# Designing a minibinder against ribosomal silencing factor RsfS

Our target is the bacterial ribosomal silencing factor RsfS.

Target sequence: MVLERPSAALVATAARACREKKAEDLVALDVRGLTSLAEVFLLCSGGSARQVKAIADEVAQRMKAAGFRLLGAEGVREAVWVLLDYGDLVVHIFERETRAFYDLERLWGEAPRLALEGETPTAA

Starting minibinder sequence: SSEELKKKELKALEQLIEREGPTPHILAVLLRKLIDNKLAEEKDPEKIKKIEELKEEFDEIVEEFEENPDPPEEFKEKLKEIFEEIAAI

Co-folded model of the target and the binder:
């Protein structure tokens, strides 16, 4: 049993970046044992191409600043589905209609949802 | 079972590949990950050679189309053929 997962730091950093740009419907899917593509798919939506690009740029900036290597990226120009590959984490940033069309949540519907950090209140 | 989970992976990727979408370039990233992972896990020298040859073919296909923002249907068809071959290994 692994006491600490390499993907946890990737997910926390990417999720914070998505929230900074007001990404919608942020969901982390634990896809271990369902696909070899990653340990986690992080999904979110933007309401416009501009917002999708802004989310993607923030993720890339924060991940780079944290020392995480971007292995592949596609879709930024069209901004209807942006894929950022960080190895154990793949980030999917969608325009809303495109997300509903591909429905990755259904394709990997058996994946547990991971609780995302950053929502924990600060101790008083 | 482990074998059933692998069949589910291939079926999910097949469904994604069959869908029309904004660009086959995204499919290429996912397929590269699949190929690289399969190569890293494989221990049979004959299968390793097959996967390496397939990766070279994949790289040539991607290089031909990677900078085309509106690639022909041929790009997706070639990616689909690569998927079918890697899935059979």
């Amino acid at each position: 049993m692994v006491l600490e997962r390499p993907s946890a730091a990737l997910v926390a950093t990417a999720a914070r970046a998505c929230r900074e740009k007001k990404a919608e419907d942020l969901v982390a899917l634990d896809v271990r044992g369902l696909t070899s593509l990653a340990e986690v798919f992080l999904l979110c939506s933007g309401g416009s191409a501009r917002q999708v690009k802004a989310i993607a740029d923030e993720v890339a900036q924060r991940m780079k600043a944290a020392g995480f290597r971007l292995l592949g990226a596609e879709g930024v120009r069209e901004a209807v589905w942006v894929l950022l590959d960080y190895g154990d984490l793949v980030v999917h940033i969608f325009e809303r209609e495109t997300r509903a069309f591909y429905d990755l949540e259904r394709l990997w519907g058996e994946a547990p949802r991971l609780a995302l950090e950053g929502e924990t209140p600060t101790a008083a | 079972s482990s074998e059933e989970l692998k069949k589910k992976e291939l079926k999910a990727l097949e469904q994604l590949i069959e869908r029309e979408g904004p660009t086959p370039h995204i499919l290429a990233v996912l397929l590269r990950k699949l190929i690289d992972n399969k190569l890293a896990e494989e221990k049979d020298p004959e299968k390793i050679k097959k996967i390496e040859e397939l990766k070279e073919e994949f790289d040539e296909i991607v290089e031909e189309f990677e900078e085309n923002p509106d690639p022909p249907e041929e790009f997706k068809e070639k990616l689909k053929e690569i998927f079918e071959e890697i899935a059979a290994i």

Every structure and binding effect we discuss is a computed prediction, with no measurement behind it.

## 1. K8→E, R19→K and K33→R

We begin with the starting design as parent. Binder K8 forms a salt bridge with target E110, R19 lies against target F101 and Y102, and K33 pairs with target D85. The variant is predicted to bind worse. The new K19 and R33 keep most of those contacts, but E8 loses the salt bridge. That charge reversal is a plausible cause, though it is not isolated.

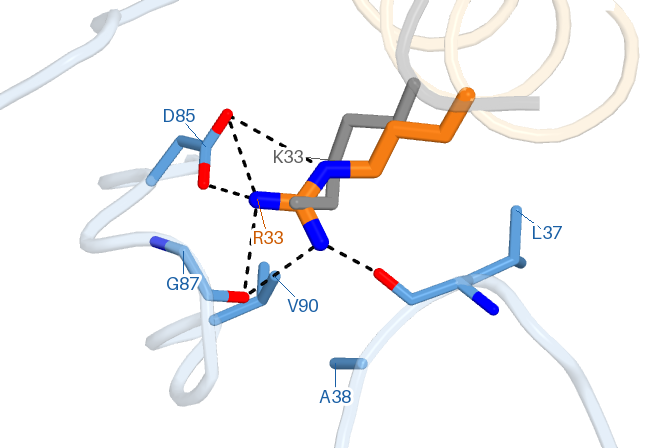
K33→R near target L37, D85 and G87, with the old side chain gray, the new one orange and target residues blue. Only one of the repeated predictions is pictured each time, with dashes for its possible hydrogen bonds; the description keeps to bonds found in a majority of the models.

## 2. K33→Y

Besides pairing with D85, this lysine on the binder's second helix hydrogen-bonds to the target backbone at L37 and G87. The substitution is predicted to be severely damaging, and no reliable pose emerges. A bulky, uncharged ring probably cannot replace a flexible chain with a positive tip.

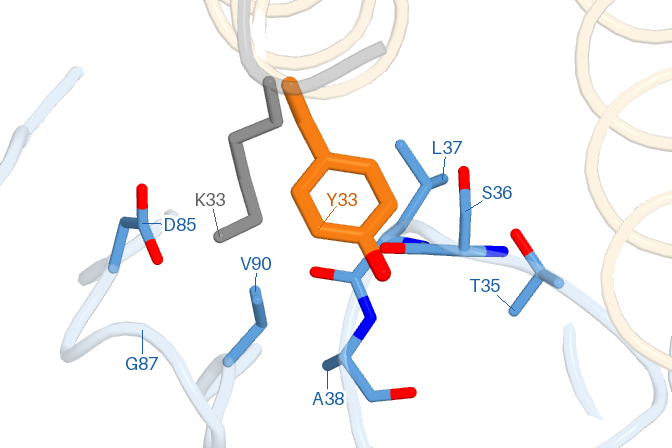
K33→Y laid onto the parent's pose, near target L37, D85 and G87.

## 3. E9→D, I26→L and N37→A

Binder E9 hydrogen-bonds to target T35 and S36, N37 to the S36 backbone, and I26 rests on target E74, W81 and L83. Predicted binding is much worse. D9 keeps its hydrogen bonds, but L26 retains only W81, A37 lets go, and binder K8 loses its salt bridge. Several losses may be adding up.

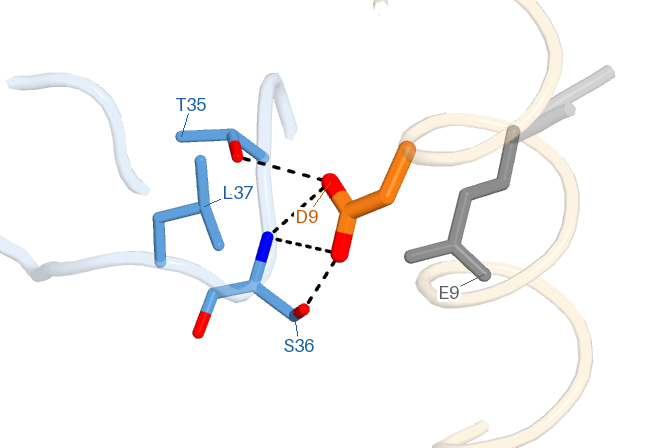
E9→D near target T35, S36 and L37, with the parent laid onto the new pose.

## 4. A12→E and E20→Y

A12, on the binder's first helix, sits against target W108, while the backbone of loop residue E20 hydrogen-bonds to target Y102. This pair is predicted to be very damaging. The binder shifts: E12 reaches target T35 and S36, and Y20 meets W81, L104 and L107. Binder E9 loses T35 and K8 loses E110, so the new contacts seem to come at the expense of established ones.

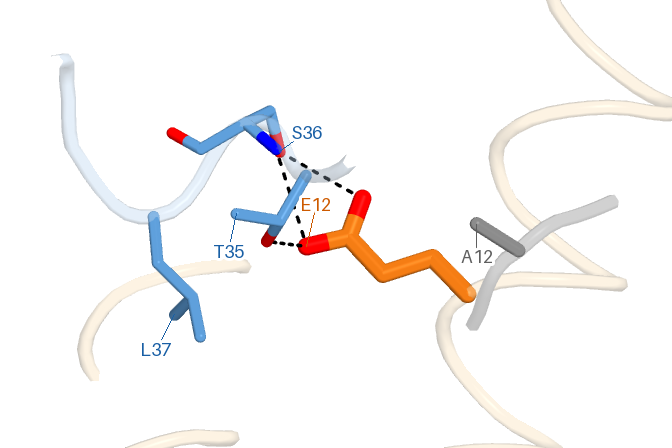
A12→E near target T35, S36 and L37, with the parent laid onto the new pose.

## 5. L13→F, R19→I and E20→D

Binder L13 grazes target L37, while R19 and E20 hydrogen-bond to the target's F101 backbone and Y102, respectively. Predicted binding is essentially unchanged, and we keep the parent. F13 makes no lasting contact, and both loop hydrogen bonds disappear. I19 still covers F101 and Y102, suggesting that nonpolar contact can suffice here.

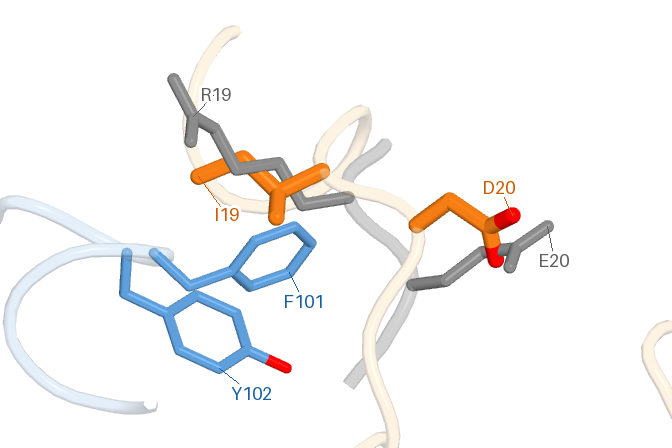
R19→I and E20→D beside target F101 and Y102.

## 6. A12→L, L30→V and N37→H

In the parent, A12 meets target W108, L30 touches target L37 and L83, and N37 bonds to the target's S36 backbone. The variant is predicted to bind far worse, and its placement is uncertain. Leucine may crowd W108, or valine may leave a gap, but we cannot separate the effects.

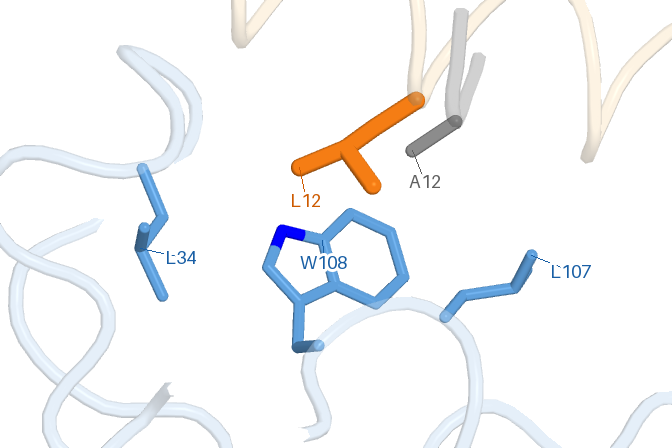
A12→L near target L34, L107 and W108.

## 7. A12→V, L16→A and E20→K

Binder L16 fills a hydrophobic patch of target W81, Y102 and L107, between A12 at target W108 and E20 at Y102. Together, the substitutions are predicted to be highly damaging, leaving no trustworthy pose. Alanine probably underfills the patch, and position 12 has grown again.

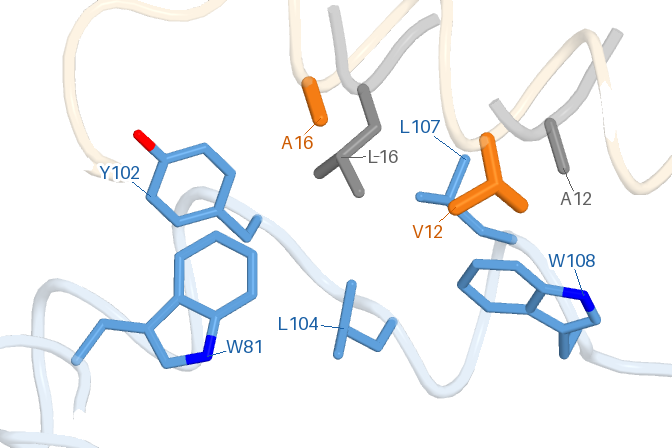
L16→A and A12→V laid onto the parent's pose, near target W81, Y102, L107 and W108.

## 8. L5→Q and L16→I

Binder L5 touches target G33, and L16 occupies that same hydrophobic patch. The pair is predicted to be tolerated, without a gain, so the parent stays. Q5 still meets G33, while I16 contacts target W81, L104, L107 and W108. Keeping the side chain's size and nonpolar character probably keeps the patch covered.

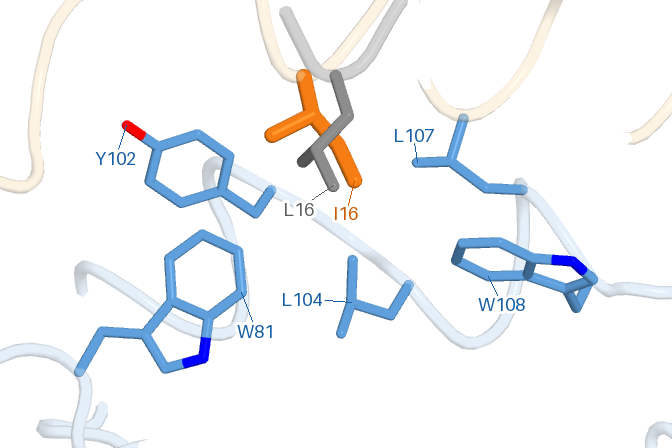
L16→I among target W81, Y102, L104, L107 and W108.

## 9. R19→H, I26→L and V29→S

Binder R19 lies along target F101 and Y102, while I26 and V29 share target E74 and L83 on the strands. This variant is predicted to bind much worse, and the model cannot place it with confidence. Reshaping one neighbor and shrinking the other may loosen the second helix's fit.

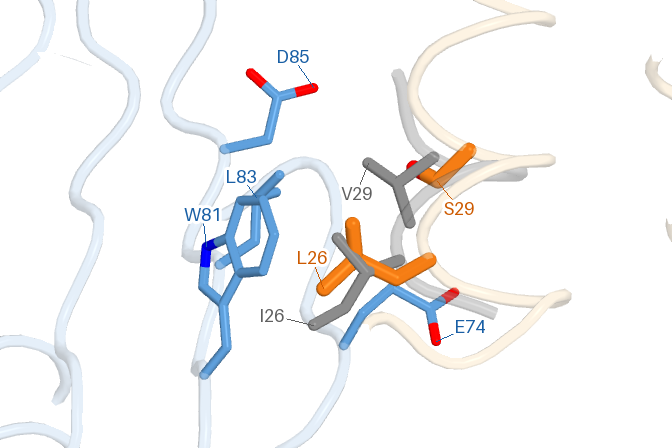
I26→L and V29→S near target E74, W81, L83 and D85.

## 10. E20→N, I26→W and P69→Q

Here E20 bonds to target Y102, I26 sits over target W81 and its neighbors, and P69, in a later binder loop, touches target R77. The combination is predicted to be severely damaging. Without a dependable pose, we can only suspect that tryptophan is too large for the isoleucine's space.

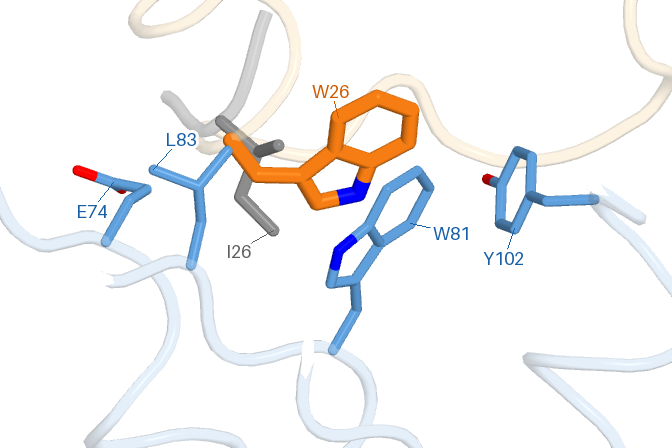
I26→W near target E74, W81, L83 and Y102.

## 11. P22→N

Just before the binder's second helix, P22 leans on target V80 and Y102. Asparagine is predicted to be neutral, and we do not carry it forward. N22 only brushes Y102, but binder T23 gains a hydrogen bond to it, which may compensate.

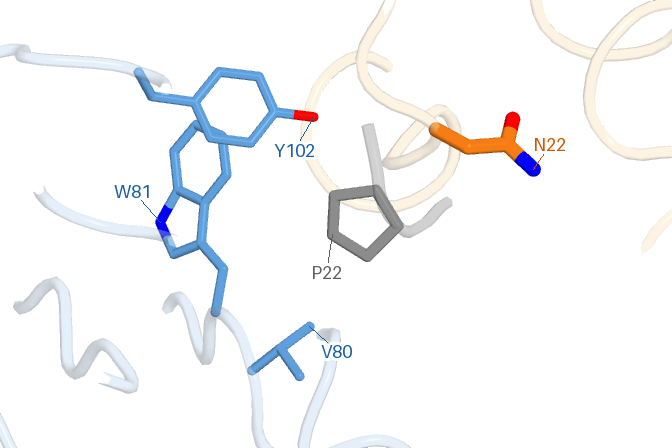
P22→N beside target V80, W81 and Y102.

## 12. E9→Q

Binder E9 hydrogen-bonds to target T35 and S36, including the S36 backbone. With glutamine, the design is predicted to bind far worse and has no convincing pose. Size hardly changes, so the loss points to the carboxylate, a strong acceptor for the loop's hydroxyl and backbone NH groups. Aspartate, remember, keeps those bonds in variant 3, although that variant also fares badly.

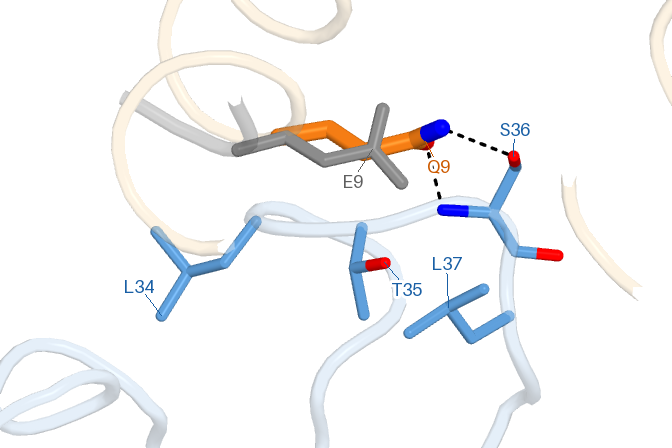
E9→Q near target L34, T35, S36 and L37.

## 13. E9→V, A12→L and R19→K

These binder positions face target T35 and S36, W108, and F101 and Y102, respectively. Predicted binding again falls steeply, and the pose is unresolved. Valine's side chain cannot hydrogen-bond, which could be reason enough, though the larger residue at position 12 may contribute.

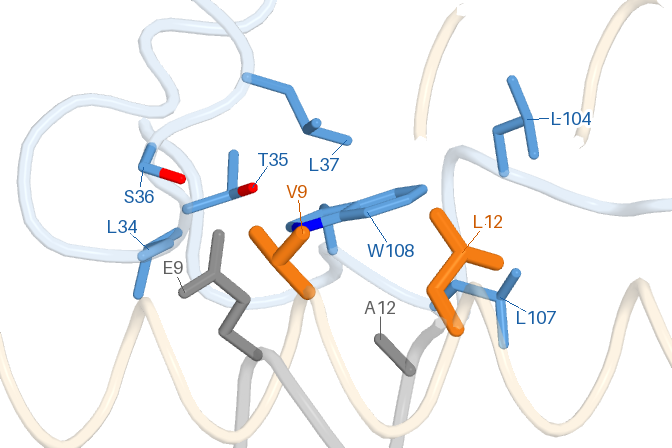
E9→V and A12→L laid onto the parent's pose, near target T35, S36, L107 and W108.

## 14. L5→K

Near the start of the binder's first helix, L5 contacts only target G33. Lysine is predicted to be advantageous, and this variant becomes the parent. K5 extends along target G33, L34, T35 and S36 and hydrogen-bonds to the backbone of R32 and T35. Its long chain and charged tip probably reach carbonyls that leucine cannot bond to and the shorter glutamine does not engage.

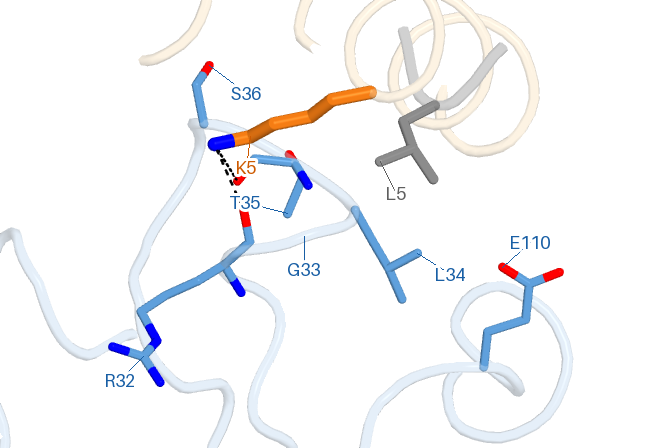
L5→K along target R32, G33, L34, T35 and S36.

## 15. A12→V and N37→A

In our new parent, A12 still meets target W108, and N37 bonds to both the backbone and side chain of target S36. The variant is predicted to bind much worse. V12 adds contact with target L107, but A37 loses its hydrogen bonds, and binder K8, E9 and L13 lose contacts with the target's L34 or L37. Valine may push the helix outward just as alanine weakens the hold on S36.

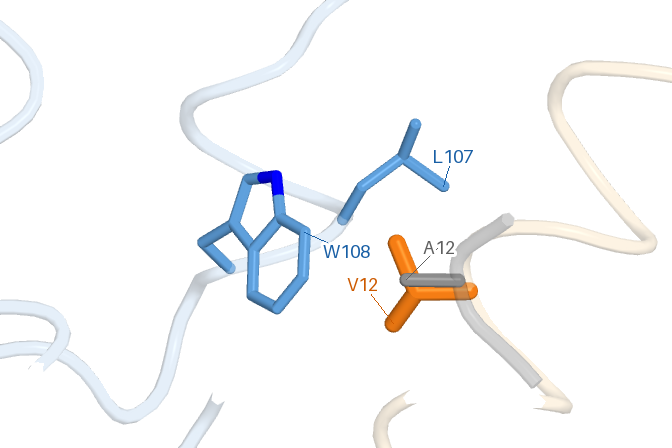
A12→V against target L107 and W108.

## 16. H25→L and V29→H

Both binder residues touch target E74, and V29 also meets target L83. This pair is predicted to bind better, so it joins K5 in the parent. L25 has little contact with E74, and binder P69 leaves target R77. H29, however, spans target G72, E74, L83 and D85, hydrogen-bonding to D85. A polar ring at this acidic edge is the likelier source of the gain, though neither substitution is tried alone.

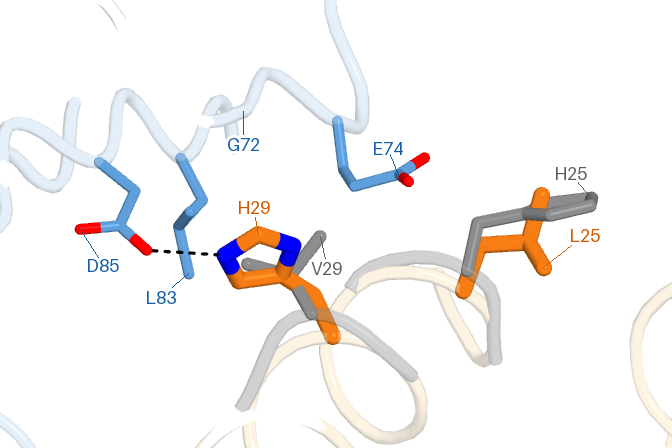
V29→H and H25→L near target G72, E74, L83 and D85.

## 17. I26→L

Now I26, resting on target E74, W81 and L83, changes by itself. The substitution is predicted to be damaging, and isoleucine stays. Leucine touches the same residues, so its partners do not explain the result. Binder E9 does lose a backbone hydrogen bond to target L34, hinting that the different branching alters how the binder sits.

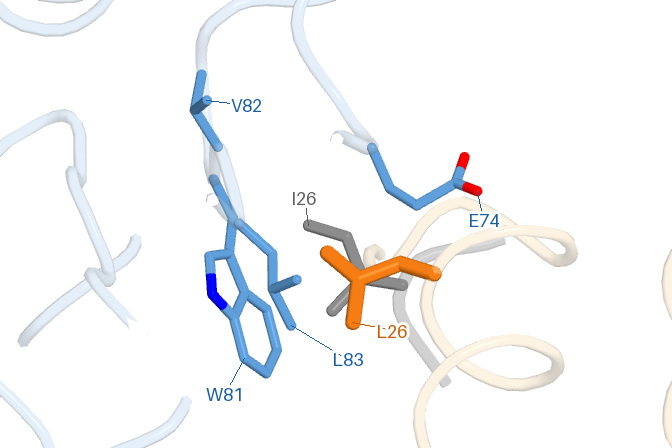
I26→L over target E74, W81, V82 and L83.

## 18. R19→K, E20→P and E63→K

In this parent, R19 hydrogen-bonds to the backbone of target F101 and Y102, E20 only skims those residues, and E63, on the third helix, has no stable target contact. The variant is predicted to bind better, and we keep all three substitutions. K19 retains the F101 bond and touches both rings, despite the nearby positive charge of target R106. P20 settles against F101, while K63 makes no lasting contact. Proline may stiffen the loop, but no single substitution can take the credit.

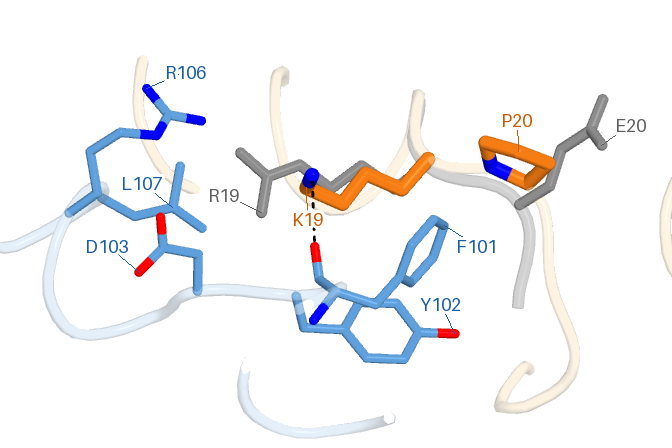
R19→K and E20→P near target F101, Y102 and R106.

## What RsfS wants from a binder

The best design combines L5→K, R19→K, E20→P, H25→L, V29→H and E63→K. It is predicted to bind far better than the starting design, with a confidently modelled interface.

Final sequence: SSEEKKKKELKALEQLIEKPGPTPLILAHLLRKLIDNKLAEEKDPEKIKKIEELKEEFDEIVKEFEENPDPPEEFKEKLKEIFEEIAAI

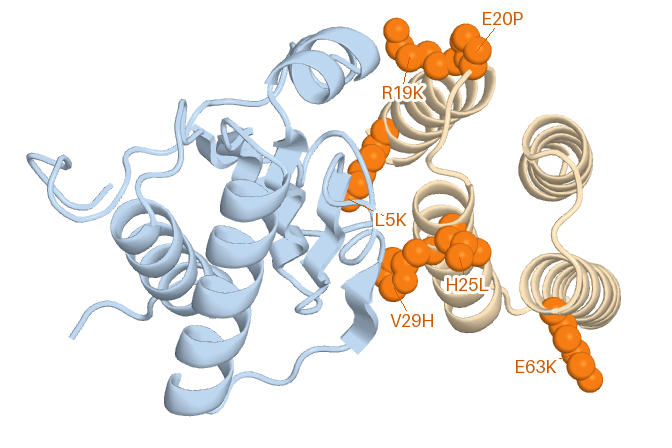
The whole final complex, with the target pale blue, the binder pale orange and side chains that differ from the start as orange spheres.

Along the target loop from R32 to L37, the predictions favor hydrogen-bonding partners: lysine at binder position 5, glutamate at 9 and, less certainly, asparagine at 37. Around target D85, they favor lysine at 33 and, alongside L25, histidine at 29. Binder K8 supplies a further salt bridge to target E110.

On the hydrophobic surface formed by target W81, L83, L107 and W108, the predictions favor a close fit: alanine at binder position 12, leucine or isoleucine at 16, isoleucine at 26, and the original leucine at 30. The binder loop facing target F101 and Y102 is more forgiving, with K19 and P20 in the best combination.

Avoid removing the carboxylate at binder position 9, putting tyrosine at 33, or swapping isoleucine for leucine at 26. Be wary, too, of enlarging A12: although it never changes alone, every variant with a larger residue there is predicted to bind far worse.